# Mutating a nanobody against a HEPN domain-containing protein

The target was a HEPN domain-containing protein from Bacillota.

Target sequence: MNYWLDMGEYDLNTAKAMLDTKRYLYVGFMCHQVIEKMLKGSYVSQKEEVPPYTHNLAYLAELTGLTEEFTEDQRAFIRELRPLNIETRYPENKERIMQALDNEKCLEIYSKTKELSEWIQKRLRS

Starting nanobody, numbered sequentially along the chain: EVQLVESGGGTVQPGGSLRLSCEVSGTFIDIILMGWDRQAPGKQRELVATILISGLTDYADSVKGRFAISRDKDKNTVYLEMNNLKPEDTAVYYCDVIYRDLVKGIAETSWGQGTQVTVSS

In silico complex, binder last:
């Protein structure tokens, strides 16, 4: 069992519900949460330890060794997700994020999140 | 299963105010996001305002500064305070919720039956 992977799949399902109802601000946040949990799941699978308390995706990718296995597109996507963790943001950052997130962008973010999530999980089974 | 009970709609003059409320009830659910959509005759349903369970809010540009969404922290009740109402705000207003169904293990969306808001001179 990997509790983090299960929670990540749950968050992916929630992101879909938010996308389907045009709650675009929250799609970005939920997709950040999906990848955070998948990386923490990778950490637990590899090290059998409690993952660090952090929201930093690049740091988690480094700790798990996945950064070296990522394509440049996947690394770029990790950087794209970084600002979308909106619950820790100042108000001016929220407004800029809201202006950038429309239907087309959220569909793209959701699709890339799903693909990266599946990619990470495949690596854990091999 | 969830139930959504909306109240507070009605008819008001331009510049007036209304307060909508919606109580969400159900067993074995975790509320994630509550909000209000509206639909004017012949138009598509559009987002009005949302509030995450943590308190983070979002508003449509057309209502920003005039409408305020809030929730009762002790209940699953969401409010929409509508101020400086305009004729273009005339619509059926729907309460909505995105929740985790703890039995199914998935997120689901439910809407209320709607409450009419009419702004006329």
């Amino acid at each position: 069992m990997n509790y983090w992977l299960d929670m990540g799949e749950y968050d992916l399902n929630t992101a879909k519900a938010m996308l389907d109802t045009k709650r675009y601000l929250y799609v970005g946040f939920m997709c950040h949460q999906v990848i955070e949990k998948m990386l923490k799941g990778s950490y637990v699978s590899q090290k059998e330890e409690v993952p660090p308390y952090t929201h930093n995706l690049a740091y988690l990718a480094e700790l798990t060794g996945l950064t070296e296995e990522f394509t440049e597109d996947q690394r770029a996507f990790i950087r794209e997700l970084r600002p979308l963790n909106i619950e820790t943001r100042y108000p001016e950052n929220k407004e800029r994020i809201m202006q950038a997130l429309d239907n087309e962008k959220c569909l793209e973010i959701y699709s890339k999140t799903k693909e990266l999530s599946e990619w990470i999980q495949k690596r854990l089974r091999s | 299963e969830v139930q959504l009970v909306e109240s507070g709609g009605g008819t008001v003059q331009p510049g007036g105010s209304l307060r909508l409320s919606c109580e969400v009830s159900g067993t074995f659910i975790d509320i994630i996001l509550m909000g209000w959509d509206r639909q004017a005759p012949g138009k598509q349903r559009e987002l009005v305002a949302t509030i995450l369970i943590s308190g983070l809010t979002d508003y449509a540009d057309s209502v920003k500064g005039r409408f305020a969404i809030s929730r009762d922290k002790d209940k699953n009740t969401v409010y929409l305070e509508m101020n400086n109402l305009k004729p273009e705000d005339t619509a059926v207003y729907y309460c909505d919720v995105i929740y985790r169904d703890l039995v199914k293990g998935i997120a689901e969306t439910s809407w209320g039956q709607g409450t009419q808001v009419t702004v006329s001179s």

All structures and binding effects described here were computed, not measured in a laboratory.

## 1. Ser54Thr and Leu56Gly

Mutating the binder's CDR2 with Ser54Thr and Leu56Gly left predicted affinity about unchanged. Ser54 had hydrogen-bonded to target Glu87, while Leu56 had packed against target Tyr26 and Ile86 and made a backbone hydrogen bond to Tyr26. Neither replacement held a steady contact. Other contacts were lost too, but binder Thr50 gained a hydrogen bond to target Arg23 and binder Ile98 reached target Thr21, perhaps compensating. The starting design remained the reference for comparison.

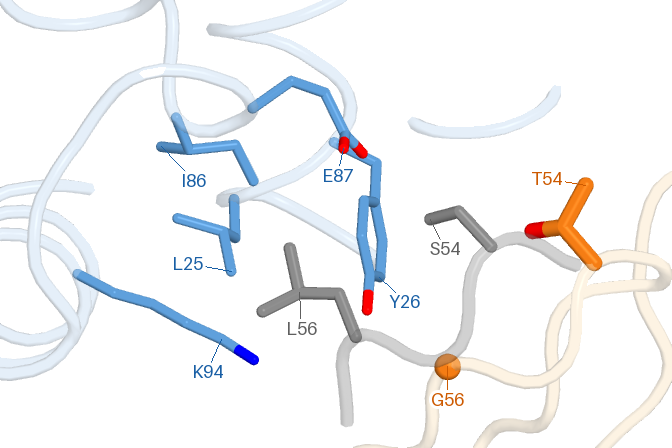
Ser54Thr and Leu56Gly near target Tyr26, Ile86 and Glu87, with old side chains gray, new ones orange and target residues blue. Each close-up shows one of several predicted models, with close polar atoms joined by dashes; a bond that most other predictions lack is treated as absent in the text.

## 2. Leu33Glu and Ile98Gly

Leu33Glu in CDR1 with Ile98Gly in CDR3 gave a far poorer predicted binder, which could not be placed reliably on the target. Leu33 had rested on target Met18, Arg23 and Tyr26, and Ile98 on target Ala17 and Met18. Adding a charge and removing a side chain probably spoiled the hydrophobic cover around Met18.

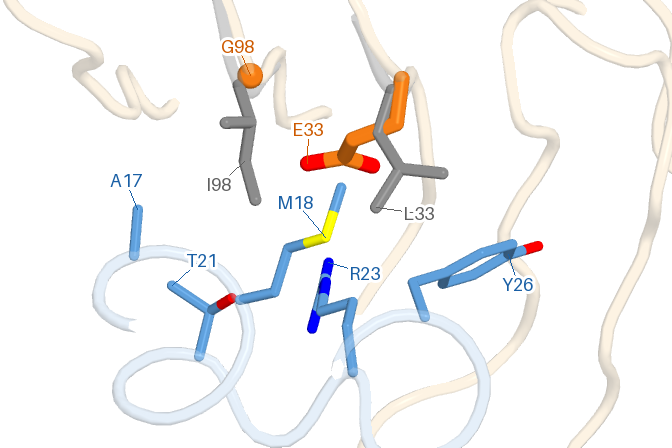
Leu33Glu and Ile98Gly overlaid on the reference pose, near target Ala17, Met18, Arg23 and Tyr26.

## 3. Asp96Tyr and Arg100Ile

With Asp96Tyr and Arg100Ile in CDR3, predicted affinity decreased sharply, and no dependable pose emerged. Asp96 had formed a salt bridge with target Arg23, and Arg100 had lain against target Tyr10. Tyrosine may have crowded Arg23, or isoleucine may have been too short to reach Tyr10.

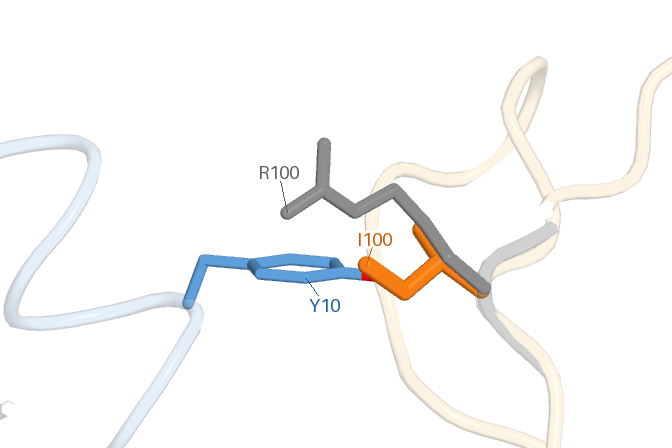
Arg100Ile overlaid on the reference pose, beside target Tyr10.

## 4. Ser54Asn and Asp58Trp

Ser54Asn and Asp58Trp, both in CDR2, increased predicted affinity. Position 54 gave up its hydrogen bond to target Glu87 and only brushed target Phe29 and Thr88. Trp58 kept the aspartate's packing against target Leu25, Tyr26 and Met98 and added a backbone hydrogen bond to Tyr26, as did binder Thr50. An aromatic ring plausibly suited that greasy patch better than a carboxylate, though neither mutation was tested alone. This mutant became the reference.

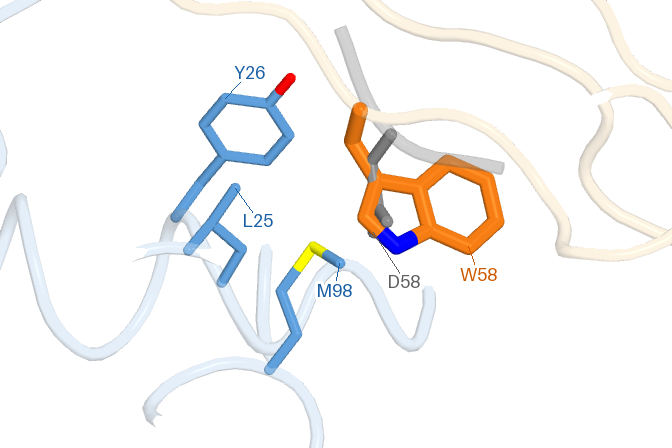
Asp58Trp beside target Leu25, Tyr26 and Met98.

## 5. Ile51Val and Ile98Pro

The mutant carrying Ile51Val in CDR2 and Ile98Pro in CDR3 was a much poorer predicted binder, with no trustworthy pose. Ile51 had only grazed target Tyr26. Proline seemed the likelier cause, since it removed Ile98's bulk from target Ala17 and Met18 and also restricts the backbone.

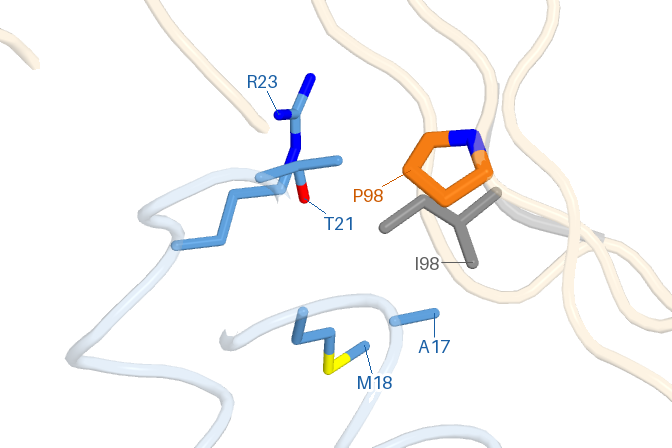
Ile98Pro overlaid on the reference pose, near target Ala17, Met18, Thr21 and Arg23.

## 6. Ile51Trp and Gly55Ala

Predicted affinity decreased with Ile51Trp and Gly55Ala in CDR2. Their faint contacts, with target Tyr26 and Thr88 respectively, disappeared. So did binder Thr50's backbone hydrogen bond to Tyr26 and, farther away, binder Arg100's salt bridge with target Asp11. The added bulk may have shifted the loop and the way the nanobody sat.

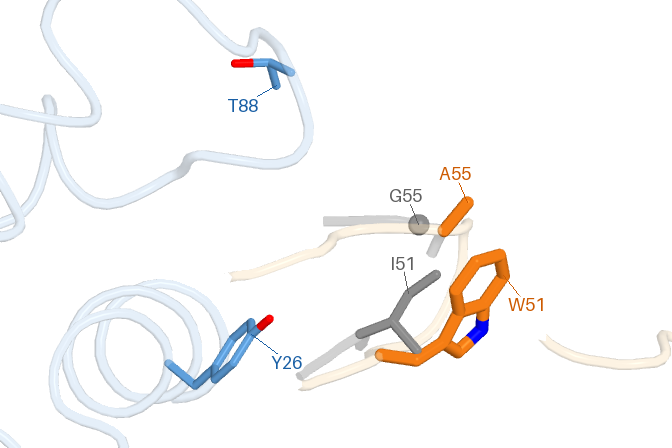
Ile51Trp and Gly55Ala near target Tyr26 and Thr88.

## 7. Ile32Tyr and Asn54Val

Combining Ile32Tyr in CDR1 with Asn54Val in CDR2 caused a large decrease in predicted affinity and left the pose uncertain. Ile32 had packed against target Thr14, where a tyrosine ring may not have fitted. Asn54 had been at the fringe of the interface, so any harm from valine might have come through loop shape.

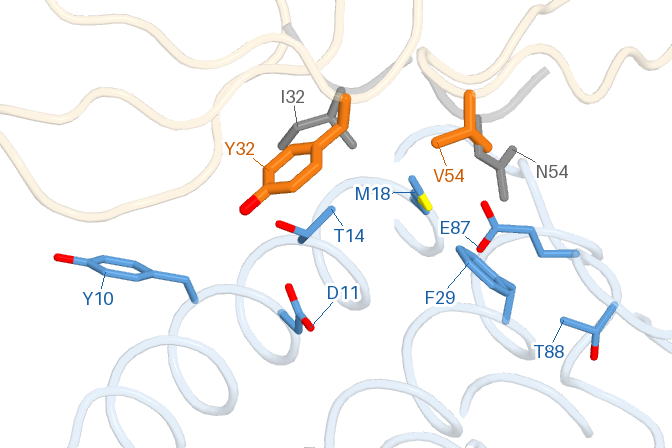
Ile32Tyr and Asn54Val with target Tyr10, Thr14, Phe29 and Thr88.

## 8. Ile32Leu and Thr109Ser

Ile32Leu, paired with Thr109Ser in CDR3, made a far poorer predicted binder. Leu32 kept the contact with target Thr14 and added target Tyr10, while Ser109 lost a marginal touch on target Thr21. Those local changes hardly explained the drop. However, binder Thr50 and Trp58 both lost their backbone hydrogen bonds to target Tyr26, suggesting that even conservative mutations could unsettle distant contacts.

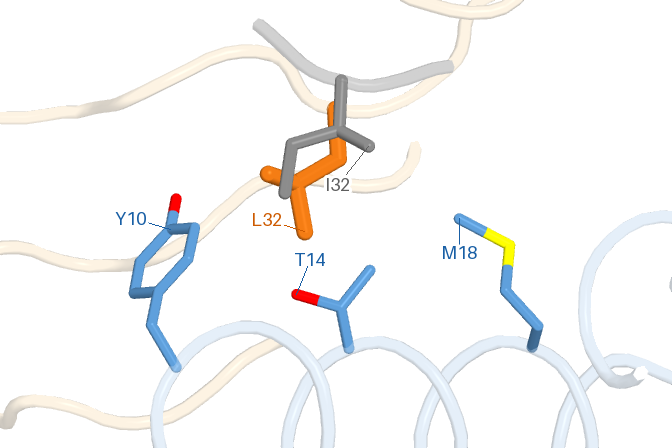
Ile32Leu beside target Tyr10, Thr14 and Met18.

## 9. Ile98Asn and Ile106Val

Predicted affinity decreased steeply for Ile98Asn with Ile106Val in CDR3, and the complex could not be modelled with confidence. Asparagine brought a polar amide to the nonpolar surface of target Ala17 and Met18, probably a poor match. Valine also shortened a side chain that had packed against target Asn13.

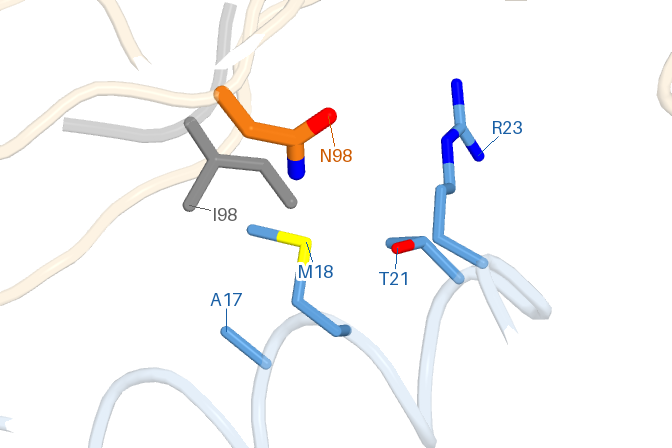
Ile98Asn near target Ala17, Met18, Thr21 and Arg23.

## 10. Gly105Tyr and Thr109Gly

The CDR3 pair Gly105Tyr and Thr109Gly produced a much poorer predicted binder. Tyr105 packed against target Tyr10, which glycine had scarcely reached, and Gly109 lost the light contact with target Thr21. These contacts did not account for the result. Since mutant 8 also replaced Thr109, its β-branched side chain may have helped hold CDR3 in shape.

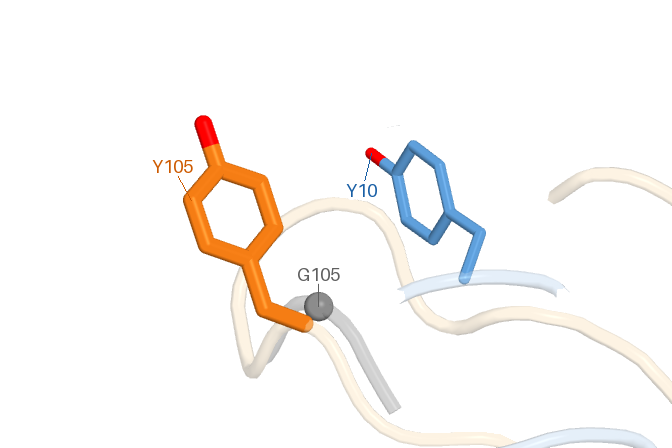
Gly105Tyr beside target Tyr10.

## 11. Thr57Tyr and Ile98Asn

Thr57Tyr in CDR2 together with Ile98Asn greatly decreased predicted affinity, leaving no reliable pose. Thr57 had bonded to target Lys94 through a backbone hydrogen bond, which tyrosine could in principle have kept. Suspicion fell more on position 98, where glycine, proline and asparagine had each accompanied a collapse, although always alongside another mutation.

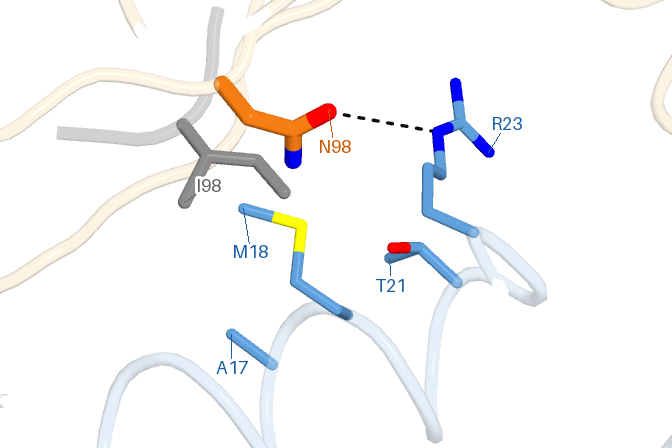
Ile98Asn with target Ala17, Met18, Thr21 and Arg23.

## 12. Arg100Trp and Ile106Met

Arg100Trp and Ile106Met in CDR3 yielded a far poorer predicted binder with no settled placement. In the reference, Arg100 had packed on target Tyr10, hydrogen-bonded to its backbone and to target Thr14, and formed a salt bridge with target Asp11. Tryptophan could offer packing but no charge, a likely shortcoming. Methionine may also have disturbed Ile106's fit against target Asn13.

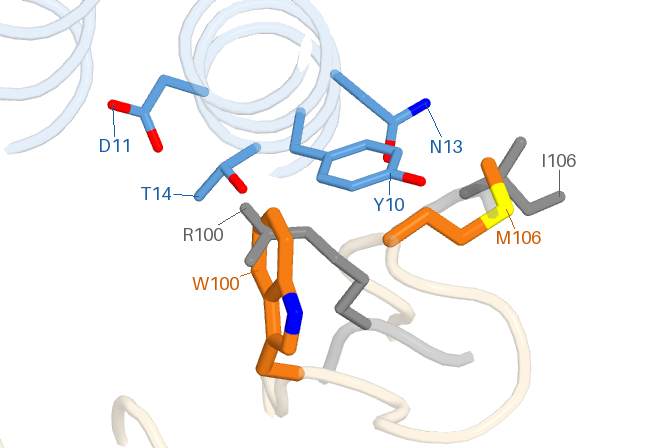
Arg100Trp and Ile106Met near target Tyr10, Asp11, Asn13 and Thr14.

## 13. Asp96Asn and Gly105Lys

Predicted affinity increased when CDR3 received Asp96Asn and Gly105Lys. Asn96 replaced the salt bridge to target Arg23 with a hydrogen bond, and Lys105 packed against target Tyr10. Binder Thr50 regained packing on Arg23, while binder Ala107 lost a backbone hydrogen bond to target Asn13.

Binder Asp37 still paired with Arg23, so a small polar group at 96 may have sufficed. Packing on Tyr10 was no guarantee of a gain, as Tyr105 had done it too, and the credit could not be divided between the mutations. Both were carried into the new reference.

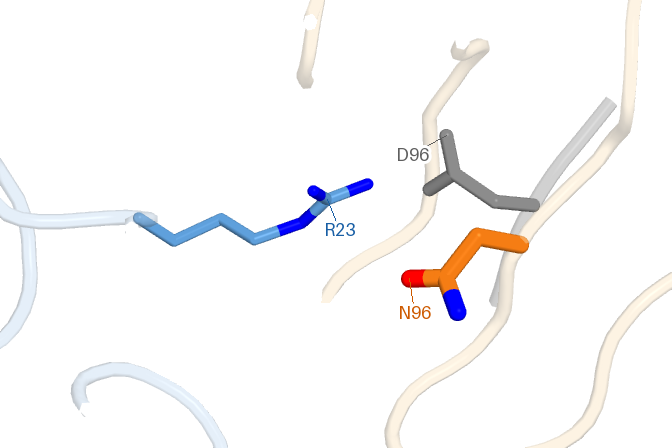
Asp96Asn beside target Arg23.

## 14. Leu33Phe and Ile106Leu

Leu33Phe in CDR1 and Ile106Leu in CDR3 decreased predicted affinity. Phe33 met the same target residues as leucine had (Met18, Arg23 and Tyr26), and position 106 stayed peripheral. Yet binder Leu47 and Thr50 lost packing on target Lys22 and Arg23, respectively, and binder Leu56 lost its backbone hydrogen bond to Tyr26. The larger ring may have nudged the surfaces apart.

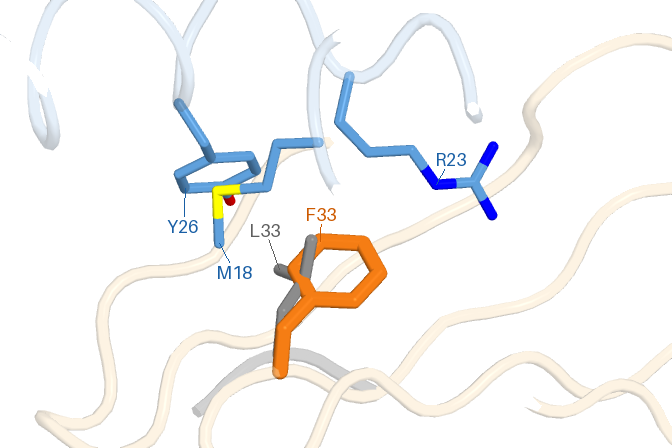
Leu33Phe beside target Met18, Arg23 and Tyr26.

## 15. Thr50Tyr and Arg100Ile

Thr50Tyr in CDR2 plus Arg100Ile resulted in a far poorer predicted binder whose pose was unresolved. Thr50 had nestled against target Arg23 and Tyr26, making side-chain and backbone hydrogen bonds to the latter, and probably left little room for a ring. Arg100, which had lain on target Tyr10, was also replaced in mutants 3 and 12, so its loss may have contributed.

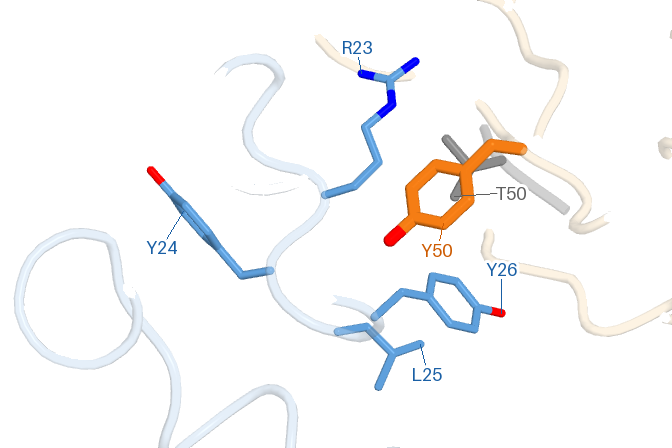
Thr50Tyr near target Arg23, Tyr24, Leu25 and Tyr26.

## The final design and what the predictions favor

Mutant 13 was the best overall, carrying Ser54Asn, Asp58Trp, Asp96Asn and Gly105Lys. It was a far better predicted binder than the starting nanobody, though its modelled interface was only moderately certain.

Final sequence: EVQLVESGGGTVQPGGSLRLSCEVSGTFIDIILMGWDRQAPGKQRELVATILINGLTWYADSVKGRFAISRDKDKNTVYLEMNNLKPEDTAVYYCNVIYRDLVKKIAETSWGQGTQVTVSS

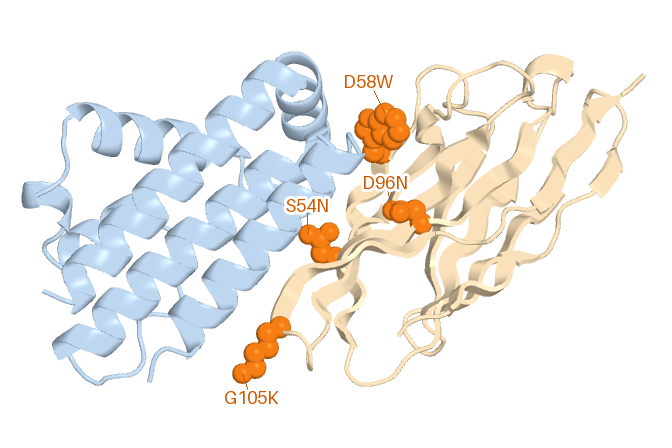
The final complex, with the target pale blue, the binder pale orange and side chains that differ from the start as orange spheres.

Because every mutation came with a partner, preferences at single positions remain inferences. The predictions favor covering target Ala17, Met18 and Tyr26 with medium-sized aliphatic side chains, namely binder Leu33 and Ile98. They also favor a compact, hydrogen-bonding Thr50 against Tyr26 and a large aromatic at binder position 58 over target Leu25 and Met98.

Target Arg23 appears best served by binder Asp37 and a small polar residue at 96. Near target Tyr10, the predictions favor long, positively charged side chains at binder positions 100 and 105, with Ile32 kept against target Thr14. Binder positions 54 and 56 look more forgiving, since their contacts could be lost at little predicted cost.

The changes to avoid are shrinking Ile98 or making it polar, putting a charge at 33, removing Arg100 or Thr109, and introducing aromatic rings at binder positions 32, 33, 50, 51 or 96.